# Designing a nanobody against an archaeal thioredoxin family protein

The target is a thioredoxin family protein from a Candidatus Bathyarchaeota archaeon. The nanobody meets it at a site made mostly of loops, bordered by helix and strand residues. All structures and binding effects here are computed rather than measured, and they may be mistaken.

Target sequence: MGVNSEMNVKVEVIGVSPPCQRCKTTEENAKKAAEKLAPEGINVEITKLNVAAQETISKYGVLASPAIAINGVVKIMGKVPDASVIERLIRQSITS

Starting nanobody: QVQLQESGGGVVGPGGSLRLACAFSGRLDSNALVAWFRQTPGEERDFVAAILLSSGETSYGDFVEGRFTITRDNAKNTVNLQMNFLKPEDTADYYCAAVNQGYDEDSGTYWGQGTQVTVSS

Modelled complex:
């Protein structure tokens, strides 16, 4: 049975603009996590949000950067997570 | 630790002006994000205005429509909201909030207690 095994996950990397080093590292780690998950049929779309922008604050309130939201839910704030942590959080977002 | 206290609320007629101040004890980090929100009973908080202290970058909620201006006053250790052309729809409790951008796990949102703005004819 060929079932739709691919899943789409939105990951928002939230930081200051222009990005600080912590923000850059967080984005790089999110990209690494996405690369690891692609062969497993998990398609990760990464977008960047400005922590101070109206759209970000309206959606998430005031956040400590860097932050990561997965499918509209903030999972990490004020920390630079390793790629493996992001990978695990993405997996958790699709198994519940 | 930083404590926030709002002031400047009151009663004003339509088209009037008020200036809110968010005073903080101690000094916020130079990279703090400070914002104003408002809330009416039974509704969720609405975003009003924000300023990122590191760059001076500002943003506003759509309903502001150019009527409000957020600024910082380093001499008074405040972040202020100038509200012009007030409408009855602006009636709400106004809260300031701040988050330091350089803190790790100890970072939290600091909230004030709120100040009431009432716009009535």
């Amino acid at each position: 049975m060929g079932v739709n095994s691919e899943m789409n996950v939105k990951v928002e990397v939230i930081g200051v603009s222009p990005p600080c080093q912590r923000c850059k590292t967080t984005e790089e780690n999110a990209k690494k996590a996405a690369e690891k998950l692609a062969p497993e049929g998990i398609n990760v779309e990464i977008t960047k949000l400005n922590v101070a922008a109206q759209e970000t604050i309206s959606k998430y309130g005031v956040l400590a950067s860097p932050a990561i939201a997965i499918n509209g839910v903030v999972k990490i704030m004020g920390k630079v997570p390793d790629a493996s942590v992001i990978e695990r959080l993405i997996r958790q977002s699709i198994t519940s | 630790q930083v404590q926030l206290q709002e002031s400047g609320g009151g009663v004003v007629g339509p088209g009037g002006s008020l200036r809110l101040a968010c005073a903080f004890s101690g000094r916020l980090d130079s990279n703090a994000l400070v914002a104003w929100f408002r809330q009416t009973p039974g509704e969720e908080r609405d975003f009003v205005a924000a300023i990122l202290l590191s760059s001076g970058e500002t943003s506003y909620g759509d309903f502001v429509e150019g009527r409000f201006t957020i600024t910082r006053d380093n001499a008074k250790n405040t972040v202020n909201l100038q509200m012009n052309f007030l409408k009855p729809e602006d009636t709400a409790d106004y809260y300031c909030a701040a988050v330091n951008q350089g803190y790790d796990e100890d970072s939290g949102t600091y909230w004030g207690q709120g100040t009431q703005v009432t716009v009535s004819s």

Numbering runs sequentially along each chain, without an antibody scheme, and mutations always refer to the binder. At the start, the binder's Leu33, Phe37 and Phe47 cover a hydrophobic patch formed by the target's Val51, Ala52, Ile57 and Val62. CDR2 reaches the target's Asn50 through Gln54, while CDR3 lies along its Val62 through Ser65 and extends to Lys79. Each variant is built on the running best and compared with it.

## E105D/S107T

Swap in E105D/S107T and the nanobody ends up a stronger binder by prediction. In CDR3, Glu105 forms a salt bridge with the target's Lys79, whereas the shorter Asp holds no steady contact. Ser107 only grazes the target's Ala64, but Thr, with its extra methyl, packs against Ala64 and Gly78. The added packing may outweigh the lost bridge, though the mutations are not separated. Both carry forward.

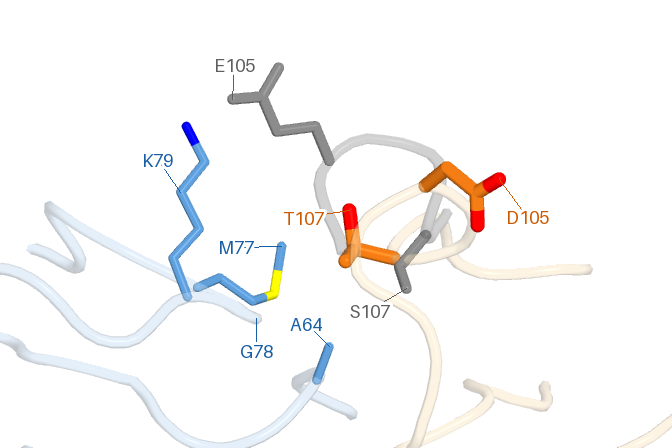
E105D/S107T beside target Ala64, Met77, Gly78 and Lys79, with old side chains gray, new ones orange and target residues blue. Dashes in these pictures mark polar contacts in a single prediction; the discussion ignores those that don't recur across predictions.

## L52A/S59F

L52A/S59F is predicted to make the binder far inferior to the running best, with no reliable docking. In CDR2, Leu52 only brushes the target, but Ser59 hydrogen-bonds to the backbone of target Ala52 and rests against Ala53 and Gln54. Phe lacks the hydroxyl and is much larger, which could explain the loss, although L52A may contribute.

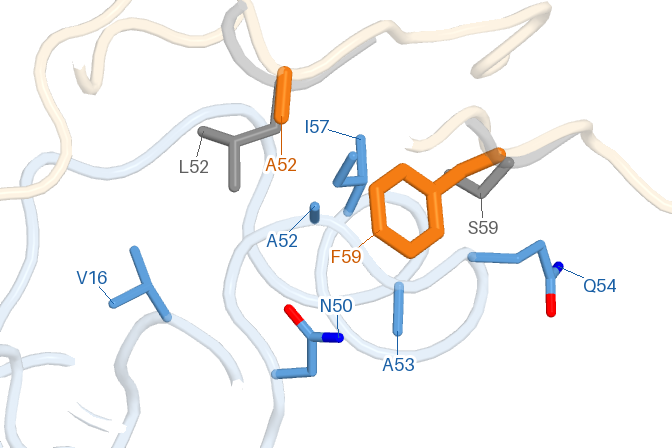
L52A/S59F overlaid on the earlier pose, near target Val16, Ala52, Ala53 and Gln54.

## A50N/N100R

With A50N/N100R, modelled binding weakens sharply and no convincing complex emerges. Ala50 in CDR2 lightly touches the target's Ile57, as Asn100 in CDR3 does its Ala64. Such faint contacts explain little, though a larger, polar Asn may fit poorly beside Ile57.

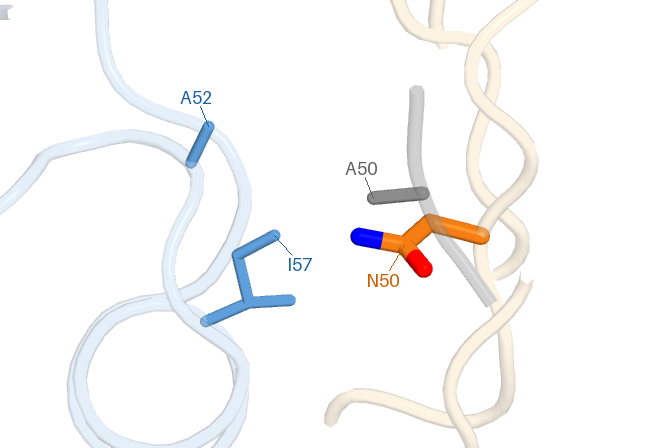
A50N near target Ala52 and Ile57.

## L33M

L33M greatly weakens predicted affinity, leaving the binder without a dependable pose. Leu33 in CDR1 sits against the target's Val51, Ala52 and Val62. Met is also hydrophobic, but unbranched and more flexible, so this patch seems to need a particular shape as well as a nonpolar partner.

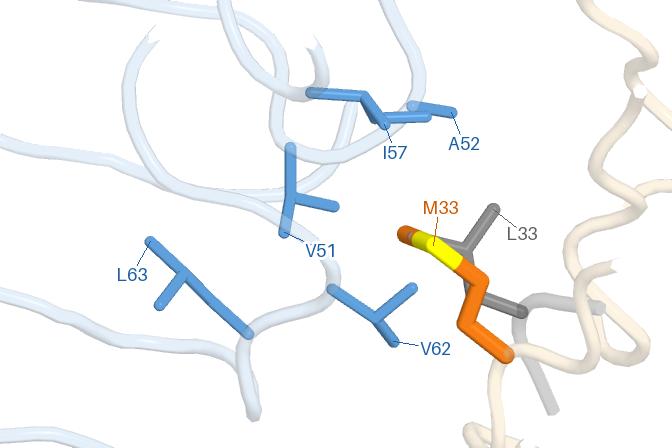
L33M among target Val51, Ala52, Ile57 and Val62.

## D104Y/T109F

In this model, D104Y/T109F appears to leave the binder worse at binding. Asp104 in CDR3 gives up a salt bridge with the target's Arg22, and Tyr merely skims Gly78. At binder position 109, a light touch on target Val62 becomes Phe packing against Val62, Leu63 and Met77, while the binder's Thr107 loses Gly78. The extra aromatic contact apparently fails to repay these losses.

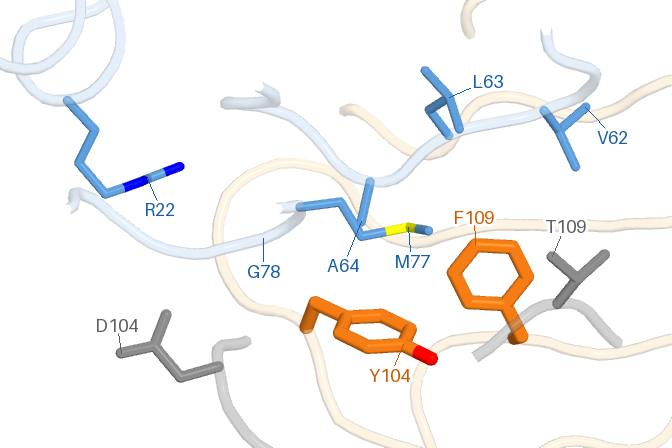
D104Y/T109F with target Arg22, Val62, Leu63, Met77 and Gly78.

## L33V/N100R

Under L33V/N100R, computed target engagement falls far below the running best. The shorter Val33 keeps the target's Val51 but loses Ala52 and Val62, and Arg100 finds no lasting partner. The pose shifts, and CDR3 loses its hydrogen bond to target Ser65, its salt bridge with Arg22 and its Thr107 packing on Ala64. An underfilled hydrophobic patch could unseat the binder, but so could the new Arg.

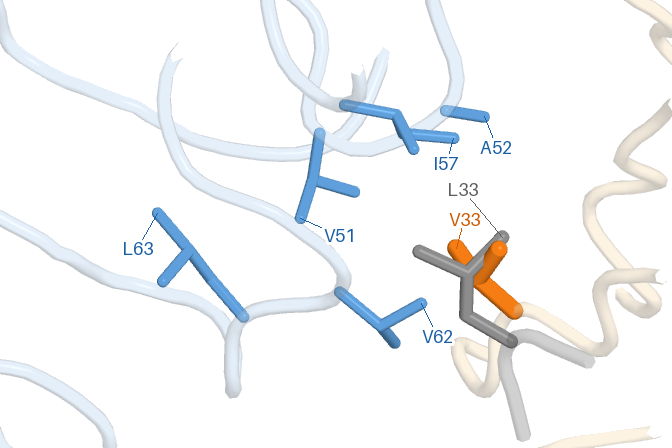
L33V facing target Val51, Ala52 and Val62.

## L33V/A50F

Introduce L33V/A50F and the expected result is a much weaker binder, with no trustworthy placement. Val shortens the binder's reach toward target Val51, Ala52 and Val62, while Phe puts a ring where Ala50 just meets target Ile57. Added bulk at one position does not appear to replace bulk removed at the other.

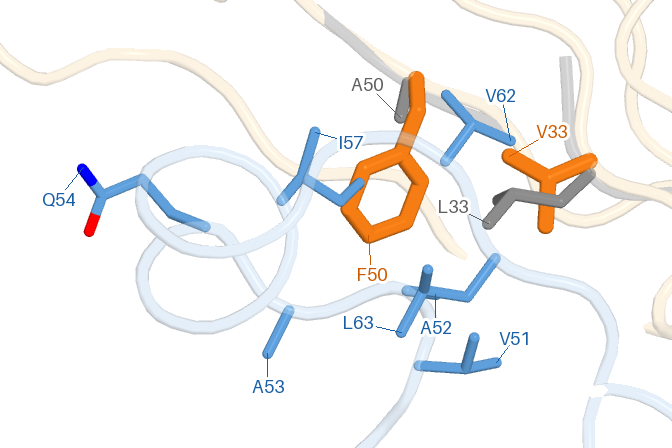
L33V/A50F overlaid on the earlier pose, near target Val51, Ala52, Ile57 and Val62.

## Q101W

For binding the target, Q101W ranks far below the running best in the model, which cannot settle on a pose. Gln101 in CDR3 hydrogen-bonds to the backbone of target Leu63 and Ser65, and to the Ser65 side chain. Its amide both donates and accepts hydrogen bonds, a role the bulky Trp ring probably cannot fill.

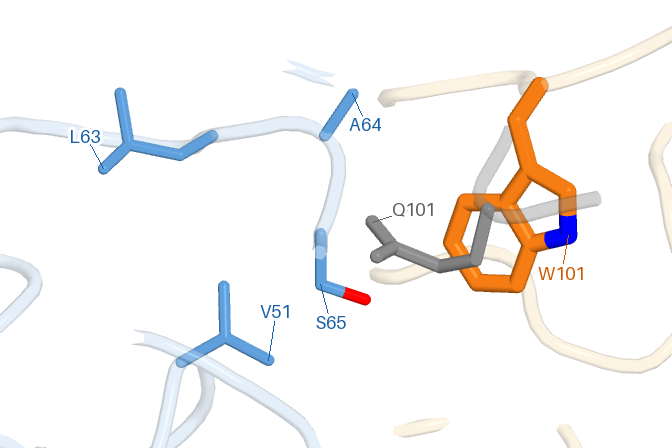
Q101W overlaid on the earlier pose, beside target Leu63, Ala64 and Ser65.

## V99L/T107S

With V99L/T107S, predicted binding drops steeply and the docking becomes uncertain. Val99 in CDR3 lies against the target's Val62, Leu63 and Ala64, and Thr107 against its Ala64 and Gly78. The starting design docks with Ser107, so crowding by the larger Leu is the likelier cause, though it is not tested alone.

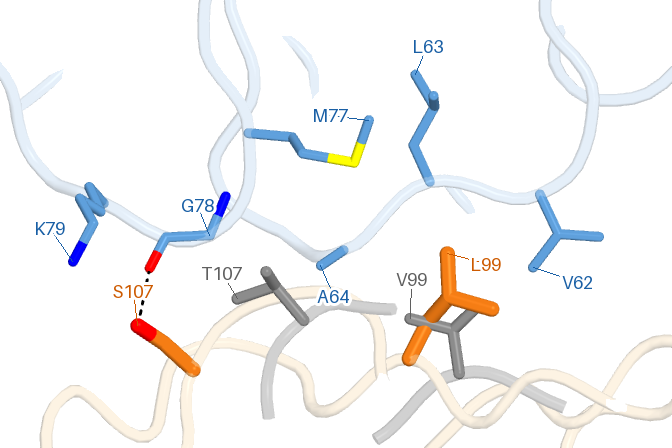
V99L/T107S along target Val62, Leu63, Ala64 and Gly78.

## A50D/V99E

A50D/V99E severely reduces computed affinity, and no credible pose remains. Asp replaces the Ala beside target Ile57, and Glu replaces the Val against target Val62, Leu63 and Ala64. Both would bring a carboxylate to a nonpolar surface, where shedding water is likely to be costly.

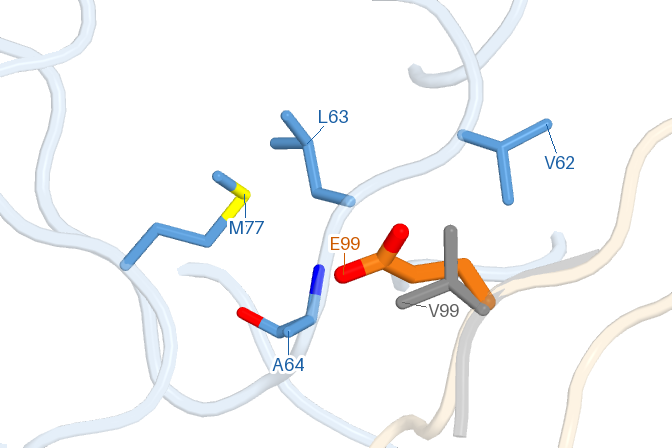
V99E overlaid on the earlier pose, near target Val62, Leu63 and Ala64.

## V99A/G108R

V99A/G108R appears, in the model, to leave the binder better at binding. Of the three target residues Val99 touches, Ala keeps only Ala64, and neither Gly nor Arg at binder position 108 makes steady contact.

The neighbors adjust, however. The binder's Asp62 regains a hydrogen bond to target Gln54, its Gln101 picks up Val16, and its Thr107 trades Ala64 for Lys79, while its Ser59 loses Ala53. A smaller residue 99 may let CDR3 settle differently, or Arg108 may shape the loop. Both mutations join the running best.

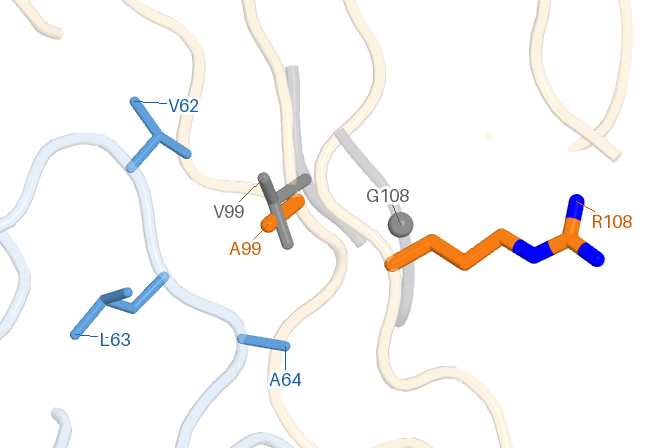
V99A/G108R near target Val62, Leu63 and Ala64.

## L33R/T109S

The predicted effect of L33R/T109S is a large loss of engagement, with no well-defined complex. Arg brings a long, charged side chain to the target's Val51, Ala52 and Val62. Thr109, which now packs against target Val62 and hydrogen-bonds to its backbone, loses a methyl. Charge on the hydrophobic patch is plausibly the greater problem.

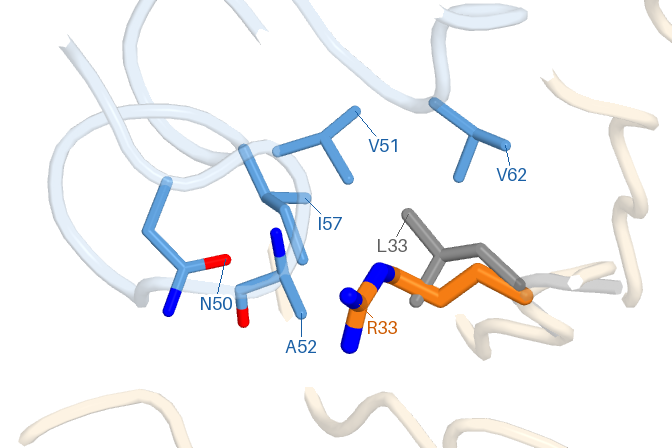
L33R overlaid on the earlier pose, among target Val51, Ala52 and Val62.

## Q101S/T107Y

Put in Q101S/T107Y and the modelled binder ends up far weaker. Ser101 loses Gln's hydrogen bonds to target Leu63 and Ser65 and its contact with Val16, making only a backbone hydrogen bond to Arg22. Tyr107 keeps the target's Gly78 and Lys79 but loses Met77. The binder's Ala99 gains target Val62, while its Asp104 parts from Arg22. Ser is probably too short to sustain Gln's network, although Tyr may share the blame.

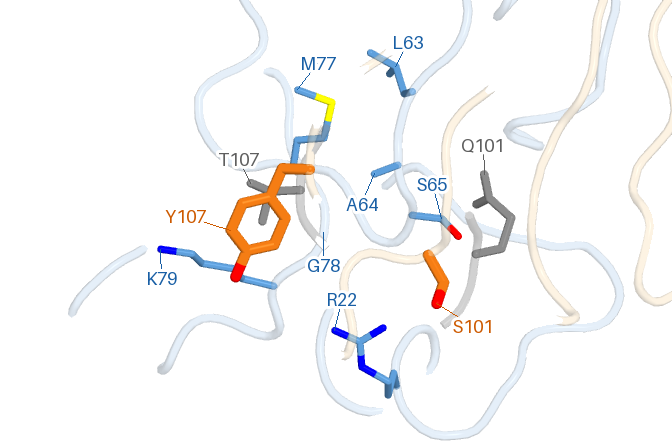
Q101S/T107Y with target Arg22, Leu63, Ser65, Gly78 and Lys79.

## S59G

S59G is expected to make the binder far inferior to the running best. Ser59 hydrogen-bonds to the backbone of target Ala52 and packs against Gln54, whereas Gly holds neither. Together with the earlier Phe variant, this suggests that the spot needs a small side chain with a hydroxyl.

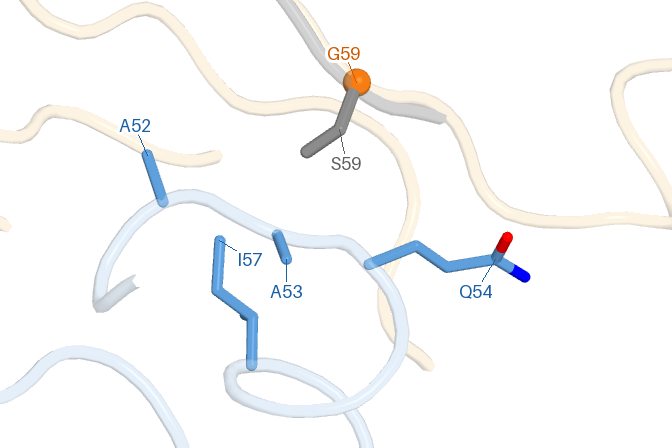
S59G beside target Ala52, Ala53 and Gln54.

## T107P

With T107P, predicted binding improves. Pro keeps Thr's packing on the target's Gly78 and Lys79 but drops Met77, and the binder's Asp104 loses its salt bridge with target Arg22. The contacts do not explain the gain; Pro may stiffen CDR3 in a shape suited to binding. The mutation is kept.

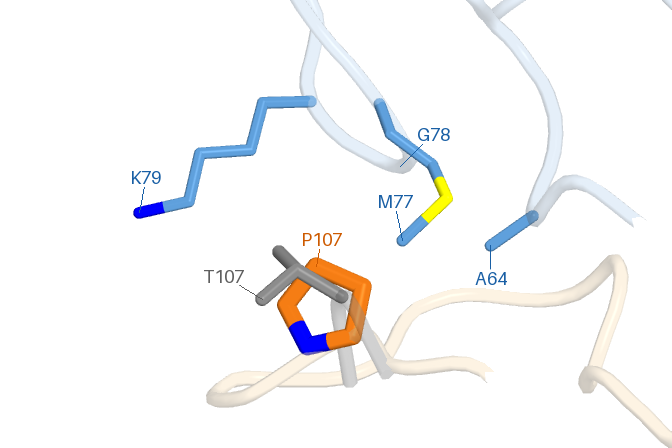
T107P near target Ala64, Met77, Gly78 and Lys79.

## L52P/T109F

L52P/T109F greatly lowers modelled affinity despite added packing. Pro52 sits more closely on target Val16 and Ala52 than Leu does. Phe109 covers target Val62, Leu63 and Met77, but gives up Thr's hydrogen bond to the Val62 backbone.

Elsewhere, the binder's Asp62 adds a backbone hydrogen bond to target Gln54 and its Ala99 reaches Val62. However, its Glu57 loses the bond to Asn50, its Ser59 slips off Gln54, and its Phe37 leaves Gly61. Pro may distort CDR2, or Phe may push the binder out of position.

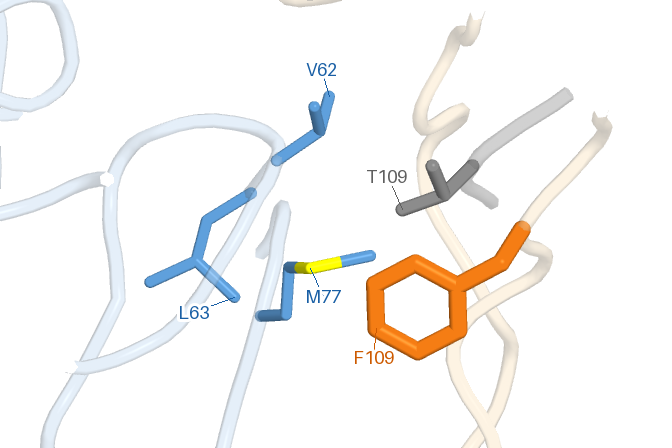
T109F against target Val62, Leu63 and Met77.

## T109S

In this model, T109S seems to leave the binder worse at binding. Ser keeps the hydrogen bond to the backbone of target Val62 but no longer packs against that residue, and the binder's Pro107 loses target Lys79. Thr's methyl therefore appears to contribute alongside its hydroxyl.

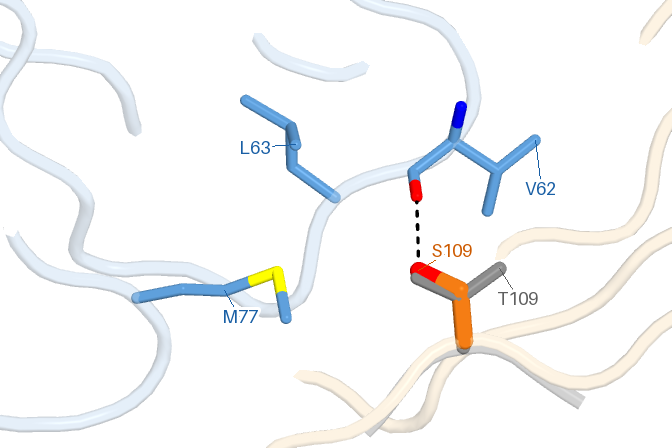
T109S near target Val62, Leu63 and Met77.

## L33K

Computed engagement with L33K is greatly reduced, and the binder finds no reliable position. Lys replaces Leu's branched contact with target Val51, Ala52 and Val62 with a flexible, charged chain. As with Met, Val and Arg, it probably cannot reproduce Leu's fit.

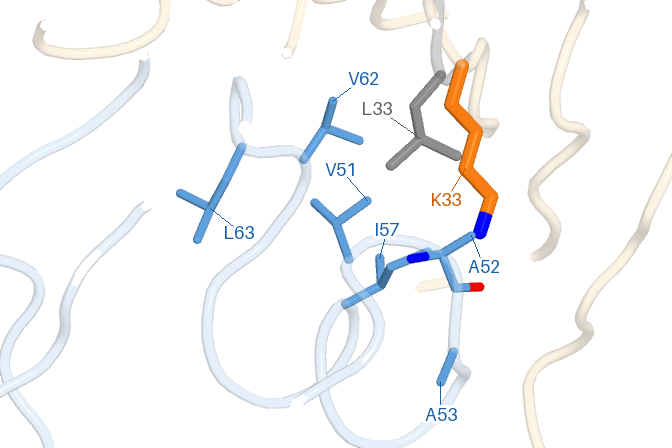
L33K overlaid on the earlier pose, among target Val51, Ala52 and Val62.

## What this target wants from a binder

The best design carries V99A/E105D/T107P/G108R, with position 107 having passed from Ser through Thr to Pro. It is predicted to bind far better than the start, and its modelled interface is confident.

Final nanobody: QVQLQESGGGVVGPGGSLRLACAFSGRLDSNALVAWFRQTPGEERDFVAAILLSSGETSYGDFVEGRFTITRDNAKNTVNLQMNFLKPEDTADYYCAAANQGYDDDPRTYWGQGTQVTVSS

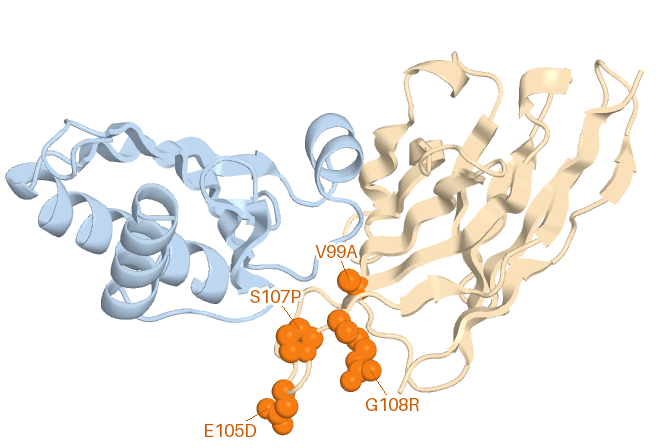
The final complex, with the target pale blue, the binder pale orange and side chains that differ from the start as orange spheres.

The predictions favor a closely fitted hydrophobic center, with the binder's Leu33 on target Val51, Ala52 and Val62. Framework Phe37 and Phe47, which are never varied, flank it at target Ile57.

Around that center, they favor polar side chains that reach the target's backbone: Ser59 to Ala52, Gln101 to Leu63 and Ser65, and Thr109 to Val62. The binder's Glu57 and Asp62 add untested hydrogen bonds to target Asn50 and Gln54. In CDR3, compact residues fare best, with Pro107 against target Gly78 and Lys79 and with Ala99 against Ala64, although Ala99 is only tested together with Arg108. Neither the Lys79 nor the Arg22 salt bridge appears essential.

The predictions argue against replacing the binder's Leu33, enlarging its positions 50 or 99, placing charge on the hydrophobic patch, or trading a backbone hydrogen bond for aromatic bulk.